Substitutions in a minibinder for an ArsR-type helix-turn-helix protein

The starting design is a helical minibinder of 68 residues, and the prediction cannot say with confidence how it sits on its target, an HTH arsR-type domain-containing protein from Chloroflexota. Every structure and effect described here is computed, and none is measured.

Target sequence: MSSPIIKLSELLTCMSQPARIQILLGIGTQEACVCHLEAALGMSQASISQHLMILRKSNLVVTRRDGRHIFYSLGKPALLDVYKLVAITYGIDLNGLENLTFTPIPDCPCPQCNIEADQK

Starting design: NELERFVSELAPFEEEEFREFRRLARELVRSGGRDRRILREIERVVERVLEPTMWVGFYRIEDLADAQ

Folding the sequences together gives this model.
Amino acid sequence: MSSPIIKLSELLTCMSQPARIQILLGIGTQEACVCHLEAALGMSQASISQHLMILRKSNLVVTRRDGRHIFYSLGKPALLDVYKLVAITYGIDLNGLENLTFTPIPDCPCPQCNIEADQK
Amino acid sequence: NELERFVSELAPFEEEEFREFRRLARELVRSGGRDRRILREIERVVERVLEPTMWVGFYRIEDLADAQ
Repeated sequence: MSSPIIKLSELLTCMSQPARIQILLGIGTQEACVCHLEAALGMSQASISQHLMILRKSNLVVTRRDGRHIFYSLGKPALLDVYKLVAITYGIDLNGLENLTFTPIPDCPCPQCNIEADQK
Repeated sequence: NELERFVSELAPFEEEEFREFRRLARELVRSGGRDRRILREIERVVERVLEPTMWVGFYRIEDLADAQ
């Protein structure tokens, strides 16, 4: 078994990459597909998908497959409190990035954002 | 075209599976998006990796190729 310090270090290292921070905040406490994250974060699907693979391998996100759609959620939503606490402690203004998880993306074609697609 | 744009945005990660995926996707673009043998080879790479997220990339490529 690996030591607790090594496990913590690996987790924090994975969490520290700027694009992965944005993705984790963008998923928030709900589910998100890649197209939702693309629209919300302005990152390319290719970039988001590669970071999501890294996050999934580290057990920071989990997946649910629904047909051709894959939805991501945080394995432990309390993870977001780590970012908030660090930001508060060191005087870092997240500029509302923590609120992305509460806003449906207009014109996003994924089923989670497109209510018209869900009517049947 | 939209397939070409999507493929040009694929990250240049050094992992072998990503390099093969990216190389085949570029080959598909050079064929005009119509070579179904290349699509099948991309699918086999994705199946071999056993990573759910790579299916997102494959389905996007497949949909864009079908729209050609």

Each variant carries one binder substitution and is compared with the running best, at first the starting design.

1. What does T53E do, near the start of the binder's fourth helix? Result: It is predicted to boost binding and enters the running best. With threonine the placement was uncertain. Now binder E53 lies against target S49, M53 and Y72, forms a salt bridge with R56 and hydrogen-bonds to Y72. Glutamate's greater reach and negative charge probably let it anchor the helix at this arginine and tyrosine.

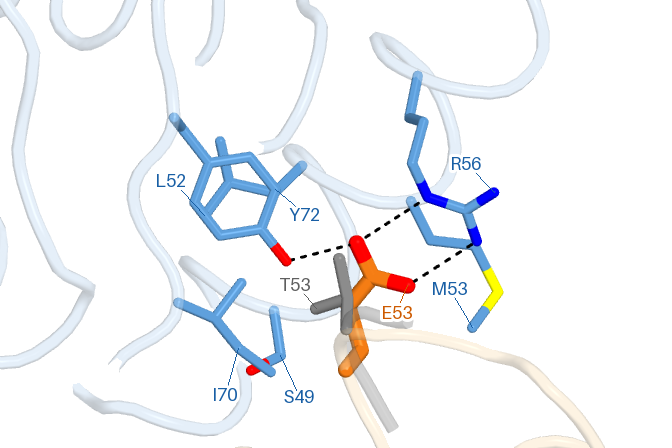
T53E with target S49, M53, R56 and Y72, showing the old side chain in gray, the new one in orange and target residues in blue. These views use one predicted model apiece and draw its polar contacts as dashes; the description keeps to bonds found in a majority of the models.

2. How does V56L fare, a turn along the same helix? Result: The calculation strongly disfavors it. Binder V56 rests against target V34 and I70, whereas the leucine variant cannot be placed reliably. Both residues are hydrophobic, so the likely difficulty is leucine's extra length or different branching.

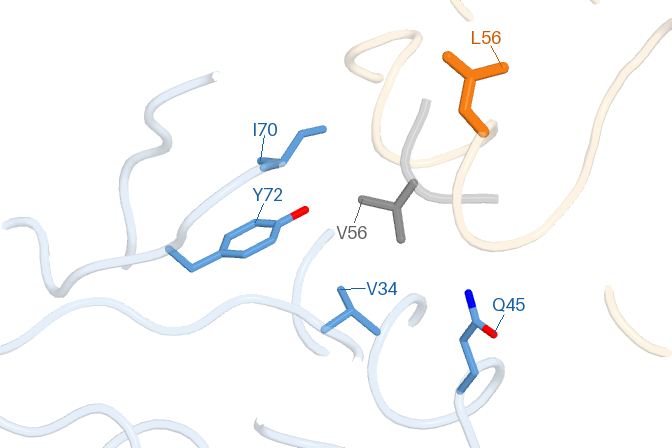
V56L with target V34, Q45, I70 and Y72.

3. What follows from E62D, which shortens an acidic side chain? Result: Predicted binding is greatly diminished. Binder E62 forms a salt bridge with R68 in a target loop, and with aspartate the docking becomes uncertain. The charge is unchanged, which suggests that reach matters here.

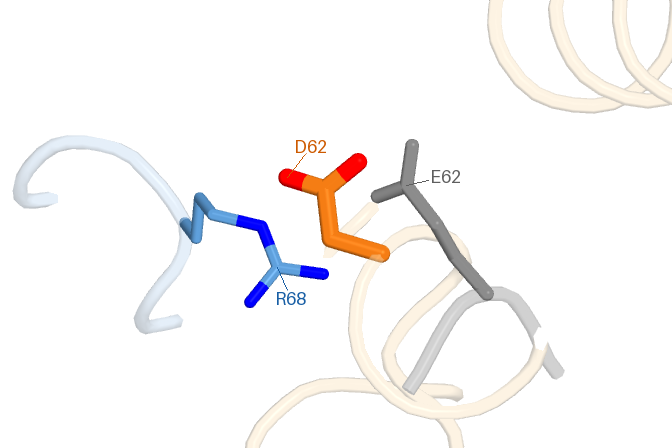
E62D overlaid on the earlier design's pose, with target R68.

4. What about the flexible side chain introduced by V56M? Result: This variant is heavily disfavored by the calculation. The binder loses the defined position in which its valine meets target V34 and I70. Leucine and methionine are both longer than valine, so this hydrophobic patch seems to suit a compact partner.

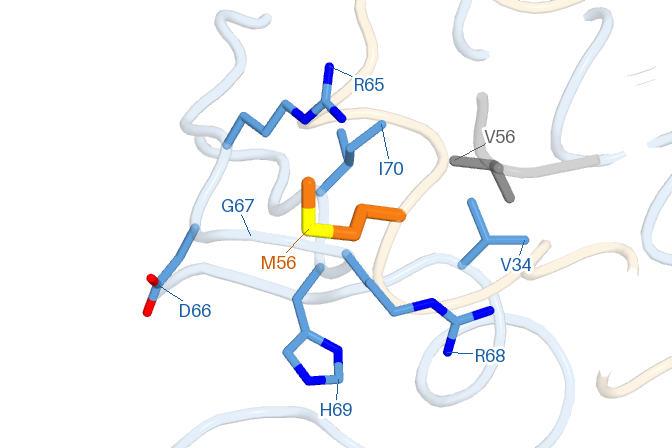
V56M overlaid on the earlier design's pose, with target residues including V34, R65, R68 and I70.

5. How does W55D, an acid in place of an aromatic, affect the design? Result: It is predicted to diminish binding sharply. Binder W55 lies against R65 and I70 on the target's strands, and the aspartate variant has no dependable placement. An acid might in principle pair with the arginine, but it probably cannot replace the broad ring that covers both side chains.

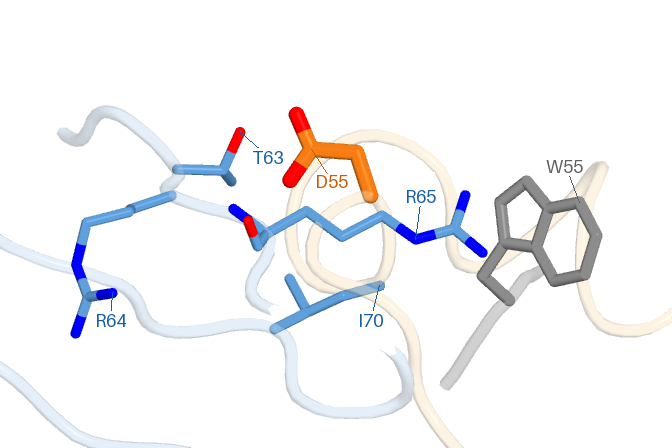
W55D overlaid on the earlier design's pose, with target T63, R64, R65 and I70.

6. What happens with Y59D, one turn further on? Result: The calculation disfavors it by a wide margin. Binder Y59 hydrogen-bonds to target R65, rests against R68 and also makes a backbone hydrogen bond with R68. With aspartate, the prediction no longer settles on an arrangement. Tyrosine's mix of flat surface and hydrogen bonding appears to serve these arginines better than a short acid does.

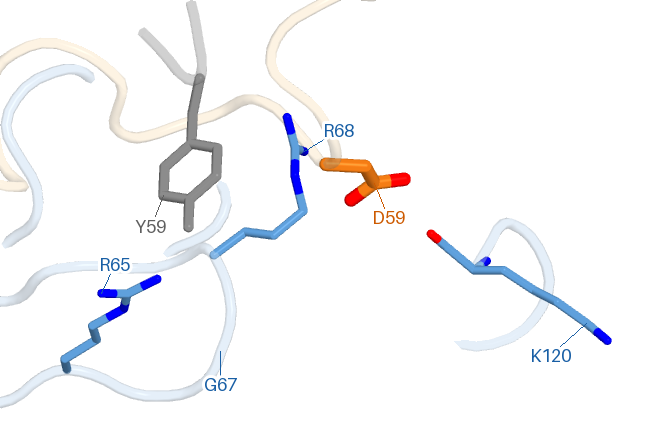
Y59D overlaid on the earlier design's pose, with target R65, G67, R68 and K120.

7. What is the effect of reversing a charge with E62R? Result: Binding is predicted to diminish. Arginine cannot reproduce binder E62's salt bridge to target R68 and may repel that residue, and the pose becomes uncertain. Both replacements point to a preference for glutamate, although the contacts do not explain why aspartate costs more than arginine.

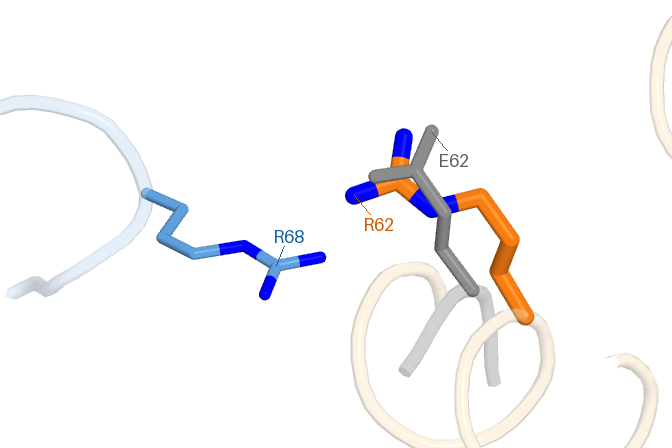
E62R with target R68.

8. What does F13Y bring to the loop after the binder's first helix? Result: Predicted binding is essentially unchanged, and the running best keeps phenylalanine. Binder F13 touches target Q50 and M53, while tyrosine touches A46 and Q50. Elsewhere, binder R60 gains contact with target Q45, and binder Y59 loses its backbone hydrogen bond with target R68. These shifts may roughly cancel.

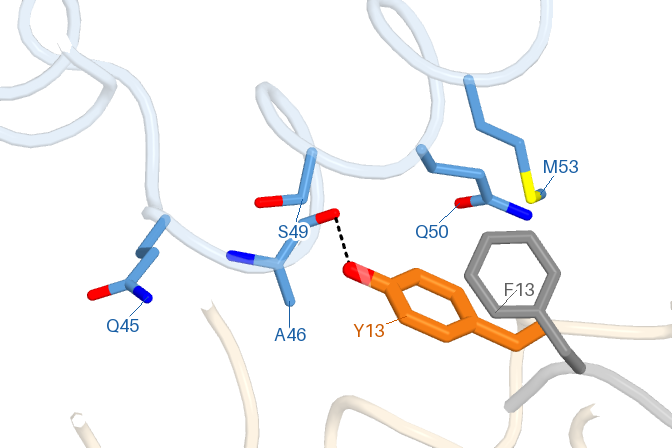
F13Y with target A46, Q50 and M53 among the residues drawn.

9. How is E51F received, in the loop before the fourth helix? Result: It is disfavored by the calculation. Binder E51 forms salt bridges with both R56 and K57 of the target, and the phenylalanine variant is not docked with confidence. An uncharged ring cannot make either bridge, which probably accounts for the loss.

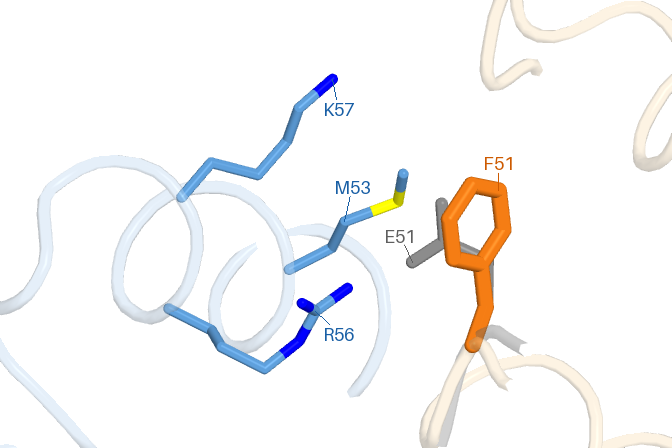
E51F with target M53, R56 and K57.

10. What comes of P52A, at the beginning of the fourth helix? Result: Predicted binding diminishes steeply. Binder P52 nestles against target R56, T63 and I70, whereas alanine leaves the binder's position unresolved. Proline's ring offers compact nonpolar surface and restrains the backbone at the start of a helix, and alanine may fall short on either count.

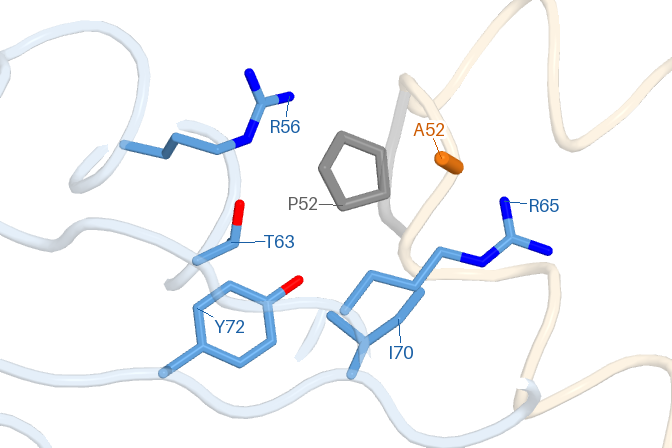
P52A overlaid on the earlier design's pose, with target R56, T63, R65, I70 and Y72.

11. And P52V, with a side chain closer to proline in size? Result: The calculation weighs heavily against it. No reliable arrangement replaces the one in which proline meets target R56, T63 and I70. Similar nonpolar bulk is apparently insufficient, which points toward the ring's shape or its hold on the backbone.

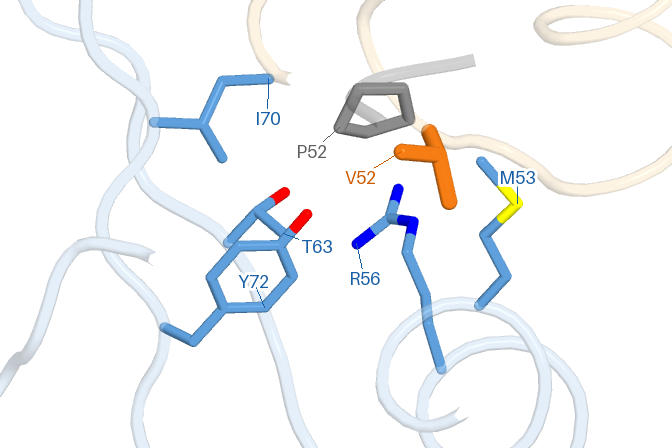
P52V with target M53, R56, T63, I70 and Y72.

12. What does E9V do in the binder's first helix? Result: It is predicted to diminish binding greatly. Binder E9 only grazes target A46, yet with valine the whole placement is in doubt. So small a contact does not explain the result. Valine's lower helix propensity or the lost charge could contribute, but these are conjectures.

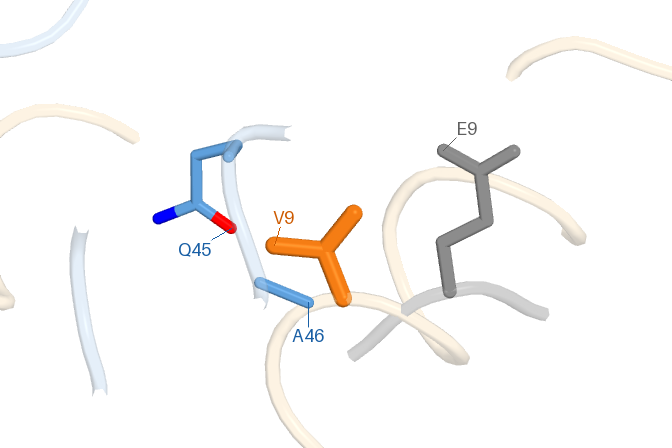
E9V overlaid on the earlier design's pose, with target Q45 and A46.

13. How does the much larger side chain of P52W fare? Result: It is strongly disfavored by the calculation. Proline's fit against target R56, T63 and I70 again gives way to an uncertain pose. Small, medium and large replacements all carry a heavy predicted cost, so the preference seems to be for proline's own geometry.

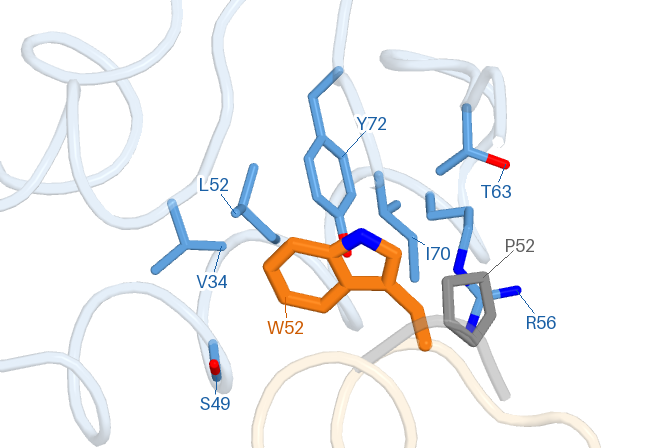
P52W with target residues including R56, T63, I70 and Y72.

14. What happens when G57L adds a side chain within the fourth helix? Result: A large boost in binding is predicted, and this variant becomes the running best. Binder G57 merely brushed target Q45, whereas leucine sits against S49. Binder P12 also gains a backbone hydrogen bond with target Q50, binder F13 reaches target S49, and binder E15 reaches target M53. Binder F6 loses contact with target Q45, and binder R60 loses a salt bridge with target E38. Leucine may both fill a gap and steady the helix, so the benefit need not come from its own contact alone.

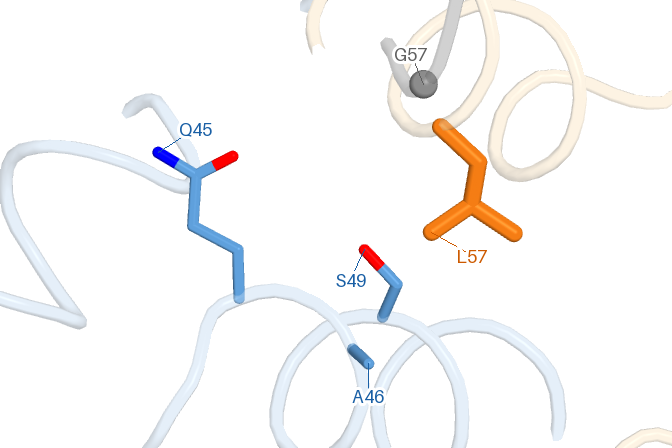
G57L with target Q45, A46 and S49.

15. What is the effect of D63Y, further along that helix? Result: The calculation is about neutral, and the substitution is not carried forward. Binder D63 forms a salt bridge with target R68, while tyrosine makes no consistent target contact. Meanwhile binder F6 regains target Q45, binder V56 makes a backbone hydrogen bond with that same glutamine, and binder R60 pairs with target E38 again. These gains may offset the lost bridge, or that bridge may simply matter less than binder E62's.

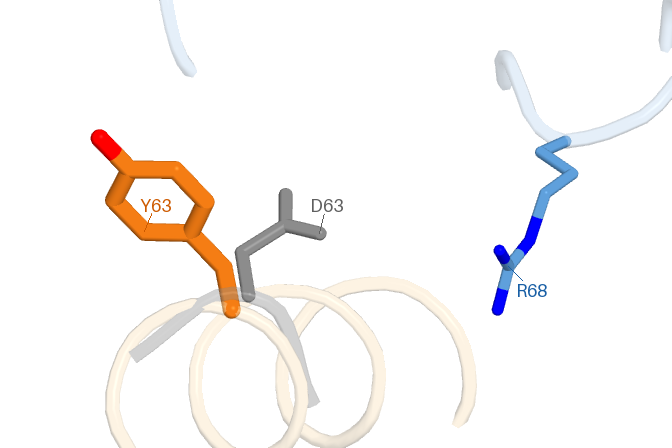
D63Y with target R68.

16. What does P12M do at the end of the binder's first helix? Result: It is favored by the calculation and joins the running best. Proline's contact was a backbone hydrogen bond with target Q50. Methionine keeps that bond and also lies along target A46, S47 and Q50, while binder E9 settles against target A46. The long, flexible side chain probably covers helix surface that proline cannot reach.

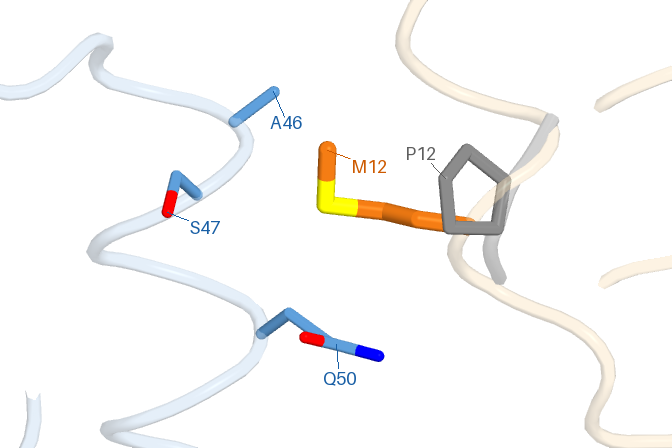
P12M with target A46, S47 and Q50.

The best design overall is T53E+G57L+P12M. The calculation favors it greatly over the starting design and predicts its interface with confidence.

Final design: NELERFVSELAMFEEEEFREFRRLARELVRSGGRDRRILREIERVVERVLEPEMWVLFYRIEDLADAQ

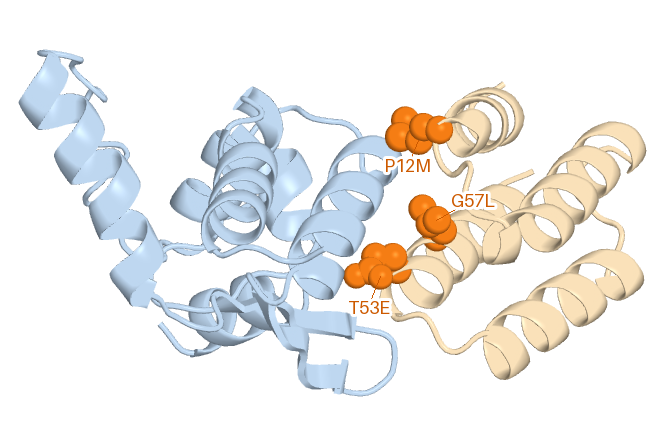
The whole final complex, with the target in pale blue, the binder in pale orange and the side chains that differ from the start as orange spheres.

What does this target want from a binder? The predictions favor well-placed acids facing its basic residues: binder E51 at target R56 and K57, binder E53 at target R56 and Y72, and binder E62 at target R68. They also favor closely matched shapes in the fourth helix, with binder P52 against target R56, T63 and I70, the compact binder V56 against target V34 and I70, and the rings of binder W55 and Y59 along target R65, I70 and R68.

For the target helix running from Q45 to K57, the predictions favor methionine at binder position 12 and accept either phenylalanine or tyrosine at 13. Leucine is much preferred to glycine at binder position 57, although it is not among the final model's main contacts, so its role may be partly structural. Binder position 63 can give up its acid at little predicted cost.

The calculation argues against replacing binder P52, lengthening V56, trading W55 or Y59 for aspartate, removing the charge of E51, and shortening E62 or reversing its charge. It also disfavors valine at binder position 9, a reminder that a residue with little target contact can still matter.